Interviewer: The target is the hemin transport protein HmuS from Orrella dioscoreae: MLRARFQALSDAEPGLRIRTMAKRLGVAELELLCSGCGDLSARPLAVSPQALLRALPAINEVMAVTRNPWCVHECTGRYEGVRAERQVGLVTGDTIDLRIYFNHWHSIWAVSQPDRRSIQVFDRSGTAVHKVYATPQTHMPDFEALIERHLGPDRDEDLVLQPYPPTAPLEPPADPAGLRAGWP

The starting nanobody, numbered sequentially along its chain, is: QVQLQESGGGLVQPGGSLRLSCAASGRISRIGVMGWFRQAPGKGREFVASIFWGDDFTDYTDSVKGRFTISRDNAKNTMYLQMNNLKPEDTATYYCARDLPFFSGPDESDYDHWGQGTQVTVSS

Structure prediction before any mutation:
């Protein structure tokens, strides 16, 4: 039972991050957030990745988290200078400065944890690839208005996740030179 | 079960126009994507266009960009493909498709329901 295993792990290791908790429990990160364990909850947002990125500048301050298997990048500030096209987004703010490739931005969710509120982006396997956390300085009415504007249907369906093949060698993008061509 | 029915195909001269329709039997989720694919004889099925139901974000394959327009009518549960300046290379069977309930790209393996197809033939 996932709930009992979650509770036992939470009691044994307070403060364990959700990504690590999901790994220990053998579930995708999104599955855990949707499981009803603890005071976790998640609602899907009916917004495209490009439209989400364009909407984020309306919020005064957030913490942006970008993660892949080799690094984590965390920045606090405002999304500024946002441009979003079909495959690529740019954020050119004073503190948040990102080049985003939307090919792994599969689904977008409003997430509640006991002490945190966030908008999180998952790949098709249910692994988080980008997170936008509210901070103590965040103007929460604007943060919640963005969520409410795009709130999707209540979840009453099972999650459908498409795991990536296991143990596949890591390969560069199919056109690495093309992906870099637009950089100054 | 969602059922998809295409209509609007036919024979047209180069430079002409056609409008395809895809009627869905059930409501399309606001987190869902609908798409058009096409298959010419002896070739694989290729992506043409898609639309995200939640915010109308659209995507097109390069060869149709500027000539084809995807749109939807929520009240009728219907997706459209307006095809202008048609070329012989556009001759194919056109299929509408619905993806899984989350945002998907141009990969046909992400779509779980398919229509029967409608023939578009562009010839002089």
């Amino acid at each position: 039972m996932l709930r009992a295993r979650f509770q036992a792990l939470s009691d044994a290791e307070p403060g364990l991050r959700i990504r690590t908790m999901a790994k220990r429990l053998g579930v995708a990160e999104l599955e855990l957030l949707c499981s009803g364990c603890g005071d976790l909850s998640a609602r899907p947002l009916a917004v495209s990745p490009q439209a989400l990125l364009r909407a984020l500048p309306a919020i005064n301050e957030v913490m942006a988290v970008t993660r892949n298997p080799w690094c984590v990048h965390e920045c606090t500030g405002r999304y500024e200078g946002v441009r979003a096209e079909r495959q690529v987004g740019l954020v050119t703010g004073d503190t948040i400065d990102l080049r985003i490739y939307f090919n792994h931005w599969h689904s977008i969710w409003a997430v509640s944890q006991p002490d945190r509120r966030s908008i999180q982006v998952f790949d098709r396997s249910g692994t988080a690839v980008h997170k936008v956390y509210a901070t103590p300085q965040t103007h929460m009415p604007d943060f919640e208005a963005l969520i409410e504007r795009h709130l999707g249907p209540d979840r009453d369906e099972d999650l459908v996740l498409q795991p990536y093949p296991p143990t596949a060698p890591l390969e560069p993008p199919a056109d690495p030179a093309g992906l870099r061509a637009g950089w100054p | 079960q969602v059922q998809l029915q295409e209509s609007g195909g036919g024979l047209v001269q180069p430079g002409g126009s056609l409008r395809l329709s895809c009627a869905a039997s059930g409501r399309i989720s606001r987190i869902g994507v609908m798409g058009w694919f096409r298959q010419a004889p002896g070739k694989g099925r290729e992506f043409v266009a898609s639309i995200f139901w939640g915010d109308d974000f659209t995507d097109y394959t390069d060869s149709v960009k500027g000539r084809f327009t995807i749109s939807r009518d929520n009240a009728k549960n219907t997706m459209y493909l307006q095809m202008n300046n048609l070329k012989p290379e556009d001759t194919a069977t056109y299929y509408c498709a619905r993806d899984l309930p989350f945002f998907s790209g141009p990969d046909e393996s992400d779509y779980d329901h398919w229509g029967q197809g409608t023939q578009v033939t562009v010839s002089s």

Designer: All structures and outcomes here are predictions, with no binding measurements behind them.

Interviewer: What happens with the binder mutations Arg30 to Ser in CDR1 and Phe102 to Leu in CDR3?

Designer: That mutant is far inferior by the score and has no reliable placement. Arg30 originally touches target Ala46 and hydrogen-bonds to the target's Leu151 backbone, while Phe102 rests on target His106, Ser107 and Trp109. Either mutation could be responsible.

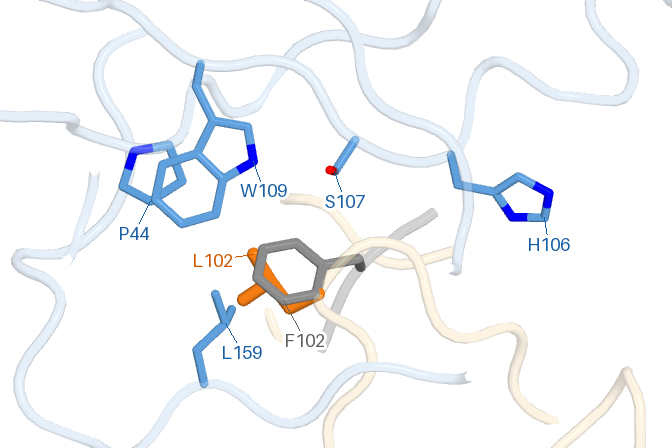
Phe102 to Leu near target His106, Ser107 and Trp109, with the old side chain gray, the new orange and target residues blue. Here and below, any dashes link polar atoms that lie close in one sampled model; some don't hold up in repeat predictions, and the text doesn't count them.

Interviewer: And Ile31 to Leu in CDR1, with Asp110 to Tyr in CDR3?

Designer: Superior by the score, so this becomes the parent sequence. Leu31 keeps the nonpolar contacts with target Pro44, Ala46 and Pro153. Where Asp110 only grazes target Gln162, tyrosine lies against it and target Arg124, and that added surface may help.

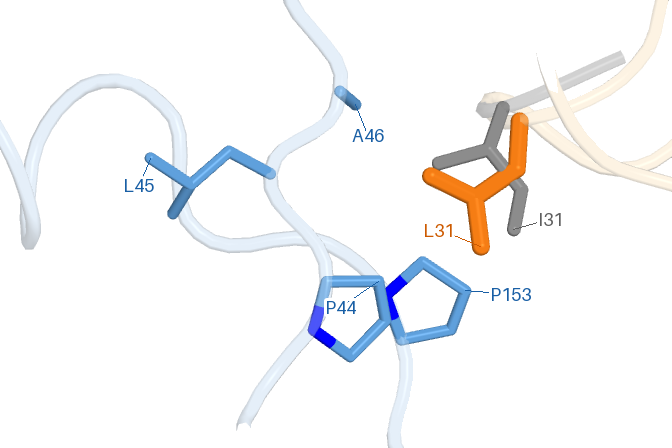
Ile31 to Leu beside target Pro44, Ala46 and Pro153.

Interviewer: What about Leu31 to Ala with Phe103 to Ser in CDR3?

Designer: Far inferior, with no convincing complex. Both side chains shrink, plausibly stripping cover from the target's Pro44 patch and from its Pro49, which Phe103 contacts.

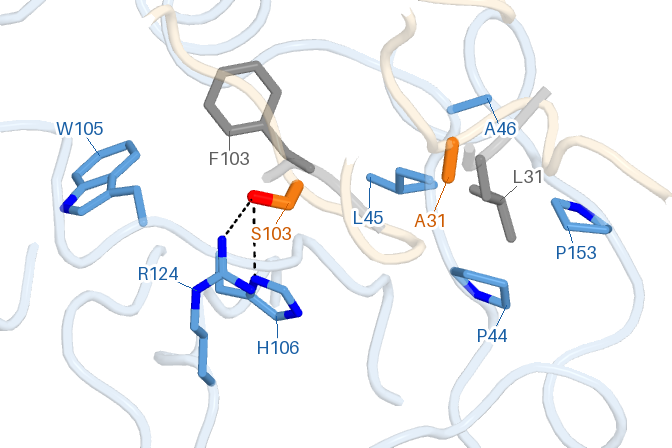
Phe103 to Ser and Leu31 to Ala, with target Pro44, Ala46, His106 and Pro153.

Interviewer: How does Phe57 to Ile in CDR2 fare with Ser109 to Arg in CDR3?

Designer: The score makes it far inferior, and its position is uncertain. Phe57 spans target Ser48, Gln50 and Arg86, which a smaller, branched side chain may not manage. Ser109 has no consistent contact to lose, though the added charge could matter.

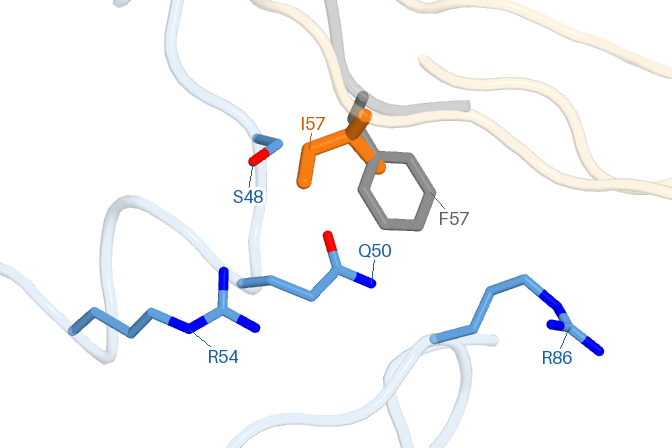
Phe57 to Ile near target Ser48, Gln50 and Arg86.

Interviewer: Suppose we take Phe102 to Ile and Tyr110 to Leu?

Designer: The result is inferior. Both new residues contact only target His106. Position 102 gives up target Ser107 and Trp109, and position 110 leaves target Arg124 and Gln162, so thinner packing is a possible cause.

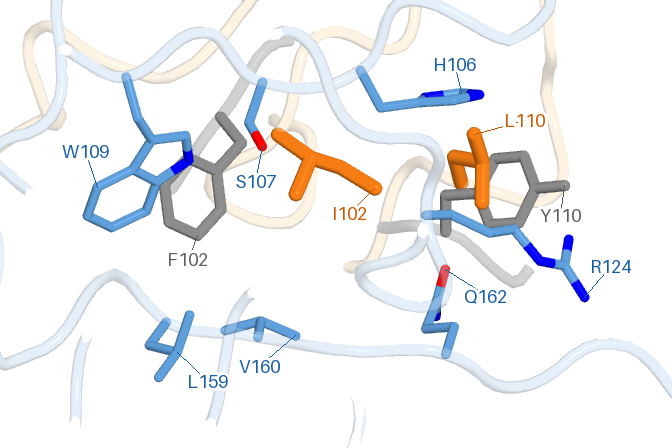
Phe102 to Ile and Tyr110 to Leu, with target His106, Trp109, Arg124 and Gln162.

Interviewer: And Leu31 to Ala with Phe52 to Tyr in CDR2?

Designer: Far inferior again, without a dependable pose. Phe52 lies along target Ala46, Val47 and Ser48, where a hydroxyl might fit poorly. Still, both mutants carrying Ala31 collapse, so lost bulk there could suffice.

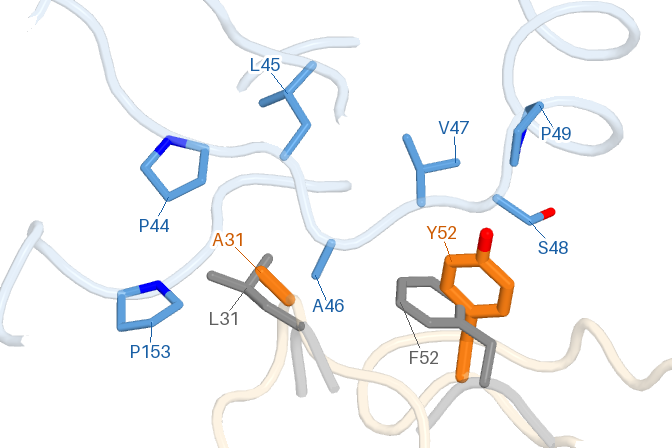
Phe52 to Tyr and Leu31 to Ala, with target Pro44, Ala46, Val47 and Ser48.

Interviewer: What of Phe52 to Ile with Leu100 to Thr in CDR3?

Designer: By the score it is far inferior, and it finds no settled position. Leu100 has no lasting target contact in the parent sequence, so suspicion falls on removing the flat ring from target Ala46 through Ser48.

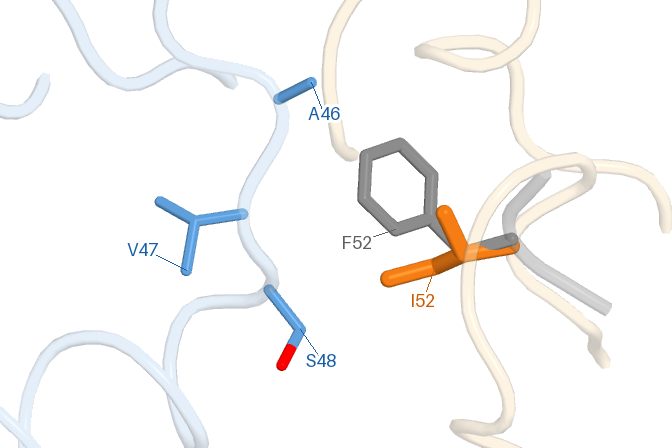
Phe52 to Ile beside target Ala46, Val47 and Ser48.

Interviewer: How about Phe57 to Gln and, in CDR3, Asp99 to Leu?

Designer: That pair is inferior. Gln57 keeps target Ser48 and Gln50 but loses target Arg86. Uncharged Leu99 cannot keep the salt bridge to target Arg124, and the hydrogen bond from the binder's Phe103 backbone to target His106 also disappears.

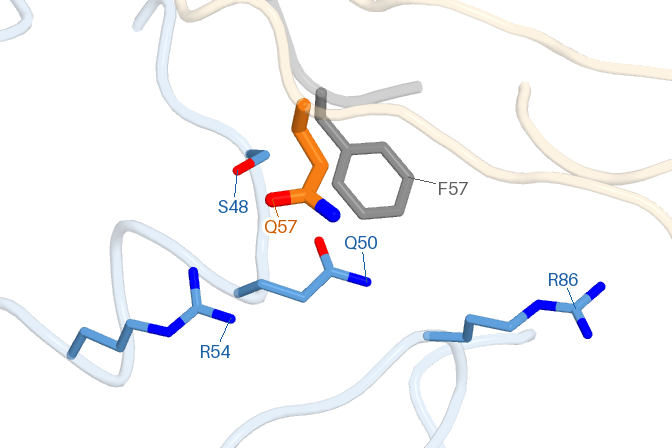
Phe57 to Gln near target Ser48, Gln50 and Arg86.

Interviewer: And Leu100 to Arg with Phe102 to Gly?

Designer: Roughly level by the score, so the parent sequence stays. Previously idle position 100 brings a positive charge near target Arg124, and Gly102 only brushes target His106. The contacts do not explain why losing the ring's packing is tolerated.

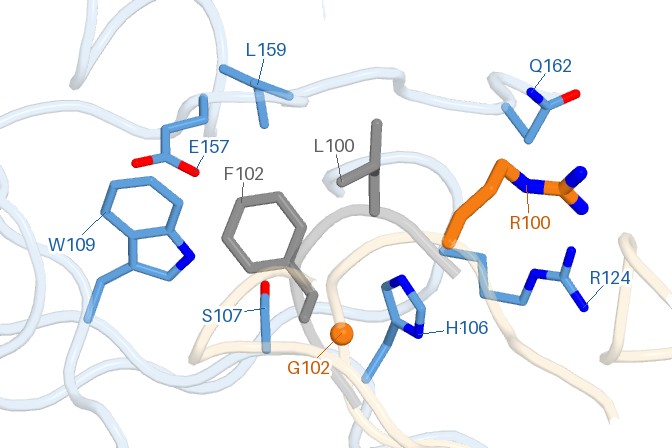
Phe102 to Gly and Leu100 to Arg, with target His106, Trp109 and Arg124.

Interviewer: What does Phe102 to Ser do with Ser104 to Trp in CDR3?

Designer: The mutant is inferior. Trp104 gains packing on target Pro49 and Trp105, but Ser102 hardly reaches target His106, and binder Phe103 loses its backbone hydrogen bond there. Since the glycine mutant holds level, small size at 102 seems an incomplete explanation.

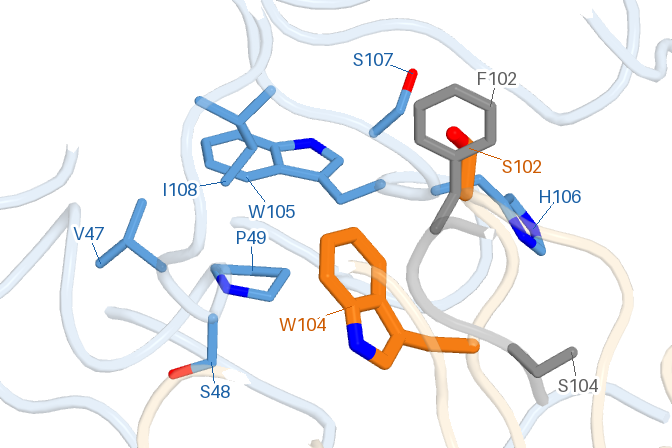
Ser104 to Trp and Phe102 to Ser, with target Pro49, Trp105 and His106.

Interviewer: And Leu100 to Arg with Pro101 to Leu, also in CDR3?

Designer: This one is superior and takes over as the parent sequence. Arg100 now forms a salt bridge with target Glu157, while position 101 merely trades a glancing contact with target His106 for one with target Val160. The charge pair may help, though arginine's earlier showing suggests it depends on its neighbors.

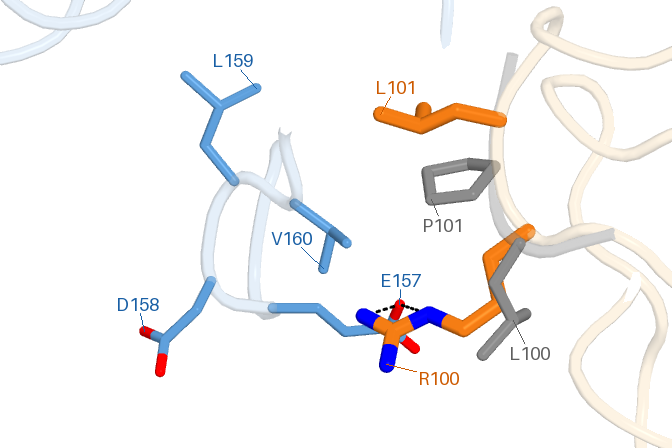
Pro101 to Leu and Leu100 to Arg, with target Glu157 and Val160.

Interviewer: What comes of Phe57 to Asn with Tyr110 to Glu?

Designer: An inferior score. Asn57 still touches target Ser48 and hydrogen-bonds to target Gln50. Glu110 forms a salt bridge with target Arg124 but gives up tyrosine's packing on that residue and target His106 and Gln162. These polar links apparently do not replace the rings.

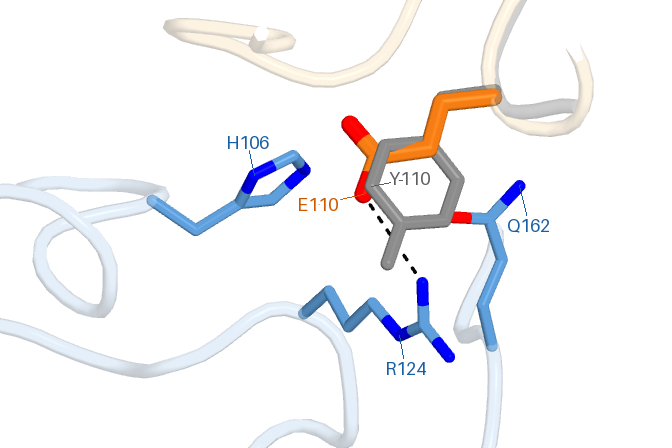
Tyr110 to Glu near target His106, Arg124 and Gln162.

Interviewer: And Phe103 to Gln with Ser104 to Tyr?

Designer: Also inferior. Gln103 stays against target His106 but loses the backbone hydrogen bond. Tyr104 reaches target Pro49 and hydrogen-bonds to target Gln50, yet as with tryptophan, extra contacts from 104 bring no net gain in this pairing.

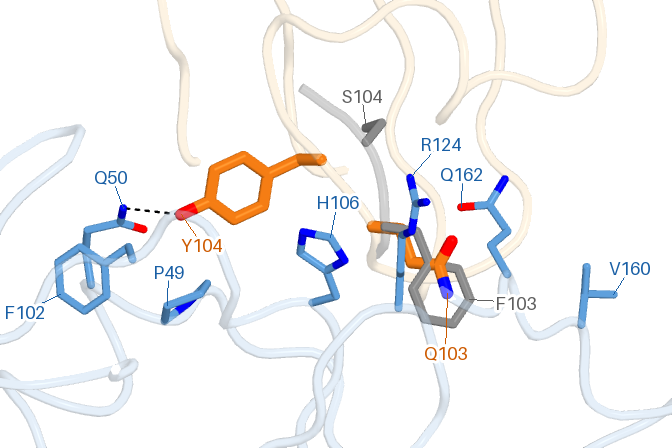
Phe103 to Gln and Ser104 to Tyr, with target Pro49, Gln50 and His106.

Interviewer: How does Leu101 to Gly fare with Phe103 to Tyr?

Designer: It is superior by the score and becomes the parent sequence. The pose shifts: position 103 moves from target His106 to target Asn103, and binder Phe102 now pairs backbone to backbone with target His106. Binder Phe57 regains target Arg86, and binder Asp59 hydrogen-bonds to target Gln87. Glycine itself scarcely touches the target, but its flexibility may let the loop resettle.

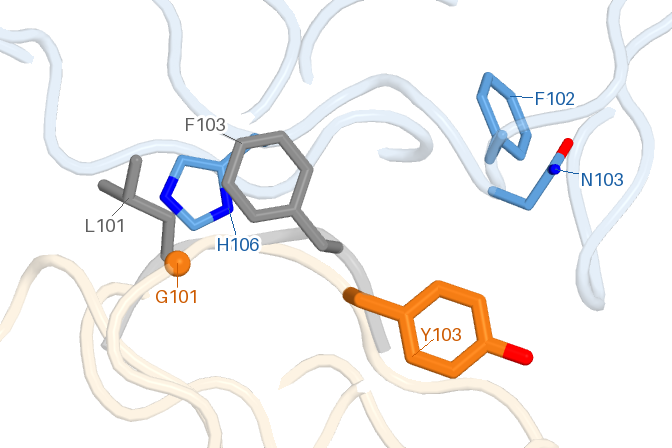
Phe103 to Tyr and Leu101 to Gly near target Asn103 and His106, with the old binder laid onto the new pose.

Interviewer: What about Tyr103 to His and Tyr110 to Lys?

Designer: The score is far inferior. His103 leaves target Asn103 for target Val47, Pro49 and His106. Lys110 loses tyrosine's packing and hydrogen bonds with target Asn103 and sits near target Arg124, probably repelling it. Binder Phe102 also loses target Ile108, and binder Ser104 its hydrogen bond to target Gln87.

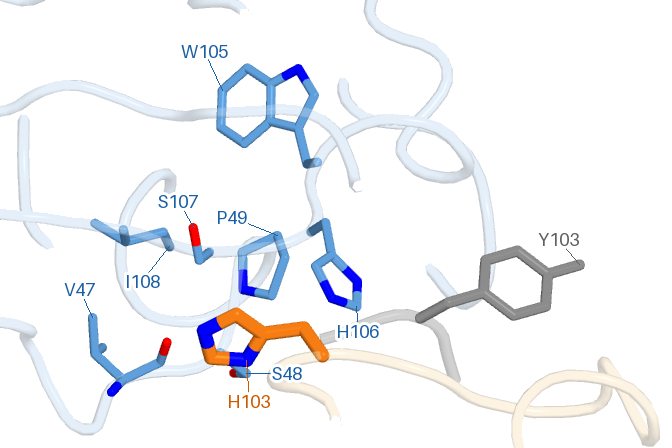
Tyr103 to His near target Val47, Pro49 and His106.

Interviewer: And Phe57 to Tyr with Phe102 to Gln?

Designer: Essentially unchanged by the score, so neither is kept. Tyr57 swaps packing on target Arg86 for a hydrogen bond to its backbone. Gln102 hydrogen-bonds to the backbones of target Leu45, Val47 and Ile108, but loses packing on target Pro49, and the link from binder Ser104 to target Gln87 goes. Gains and losses may cancel.

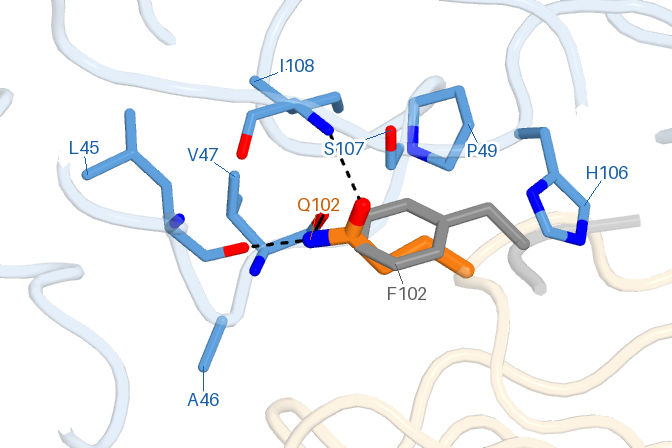
Phe102 to Gln among target Leu45, Val47, Pro49 and Ile108.

Interviewer: What about Gly54 to Tyr and Asp59 to Glu, around CDR2?

Designer: That mutant proves far inferior. Tyr54 presses more fully on target Ala46, while binder Leu31 loses its whole nonpolar patch, perhaps crowded away. The longer Glu59 keeps target Gln87 but loses the salt bridge to target Arg86. New hydrogen bonds from binder Asp99 and Arg100 evidently do not compensate.

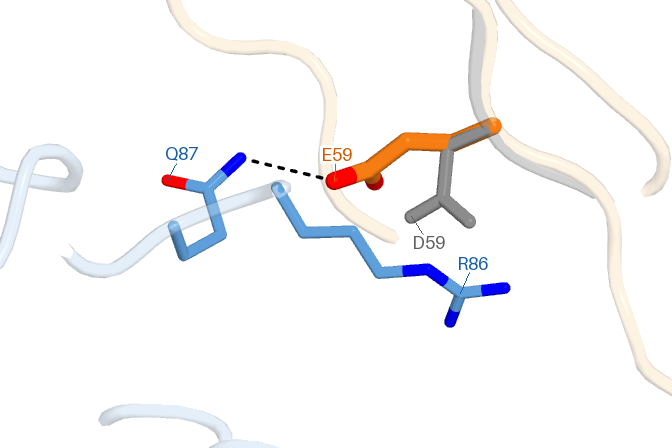
Asp59 to Glu near target Arg86 and Gln87, with the old binder laid onto the new pose.

Interviewer: And Phe57 to Tyr with Phe102 to Leu?

Designer: Superior by the score, giving a new parent sequence. Tyr57 again bonds to the target's Arg86 backbone, though binder Asp59 loses target Gln87. Leu102 keeps the backbone pairing and nestles against target Pro49 and Trp105 through Ile108. Only position 102 differs from the glutamine mutant, so leucine is favored, probably for its nonpolar fit. Its poor showing earlier came with Ser30 and a different loop.

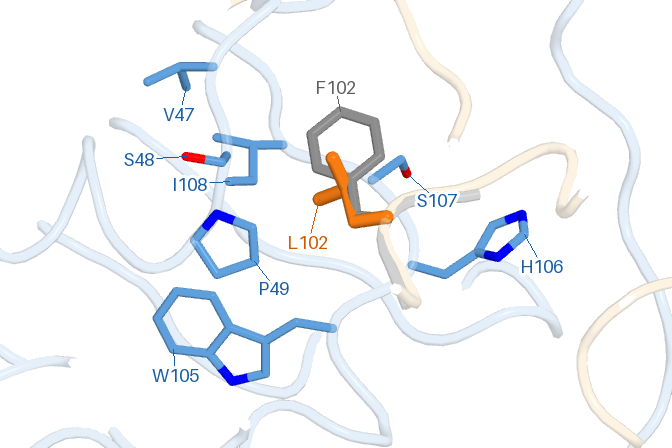
Phe102 to Leu among target Pro49, Trp105, His106 and Ile108.

Interviewer: Which design is best overall?

Designer: That last one, far superior to the start by the score, with a confidently predicted interface. It carries Leu31, Tyr57, Arg100, Gly101, Leu102, Tyr103 and Tyr110: QVQLQESGGGLVQPGGSLRLSCAASGRISRLGVMGWFRQAPGKGREFVASIFWGDDYTDYTDSVKGRFTISRDNAKNTMYLQMNNLKPEDTATYYCARDRGLYSGPDESYYDHWGQGTQVTVSS

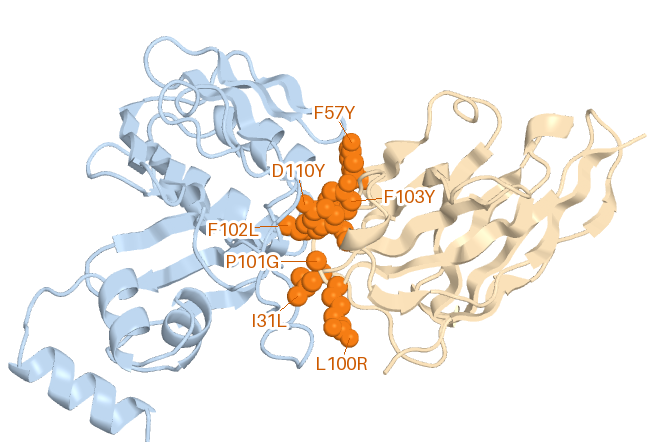
The final complex, target pale blue and binder pale orange, with side chains that differ from the start as orange spheres.

Interviewer: What does this target want from a binder?

Designer: The predictions favor nonpolar bulk at binder position 31, against target Pro44, Ala46 and Pro153, and aromatic rings at 52 and 57 flanking target Ser48, to which binder Asp55 hydrogen-bonds. Binder Asp59 and framework Asp62 complement target Arg86 with negative charge.

In CDR3, they favor glycine at 101, leucine at 102 with its backbone paired to target His106, serine at 104 toward target Gln87, and tyrosines at 103 and 110 against target Asn103. Arg100's salt bridge is absent from the final model, so it looks less central.

They disfavor mutants that shrink 31, remove the rings at 52, 57, 103 or 110, or add bulk at 54 or 104. Because the mutations come in pairs, most of these individual preferences remain inferences.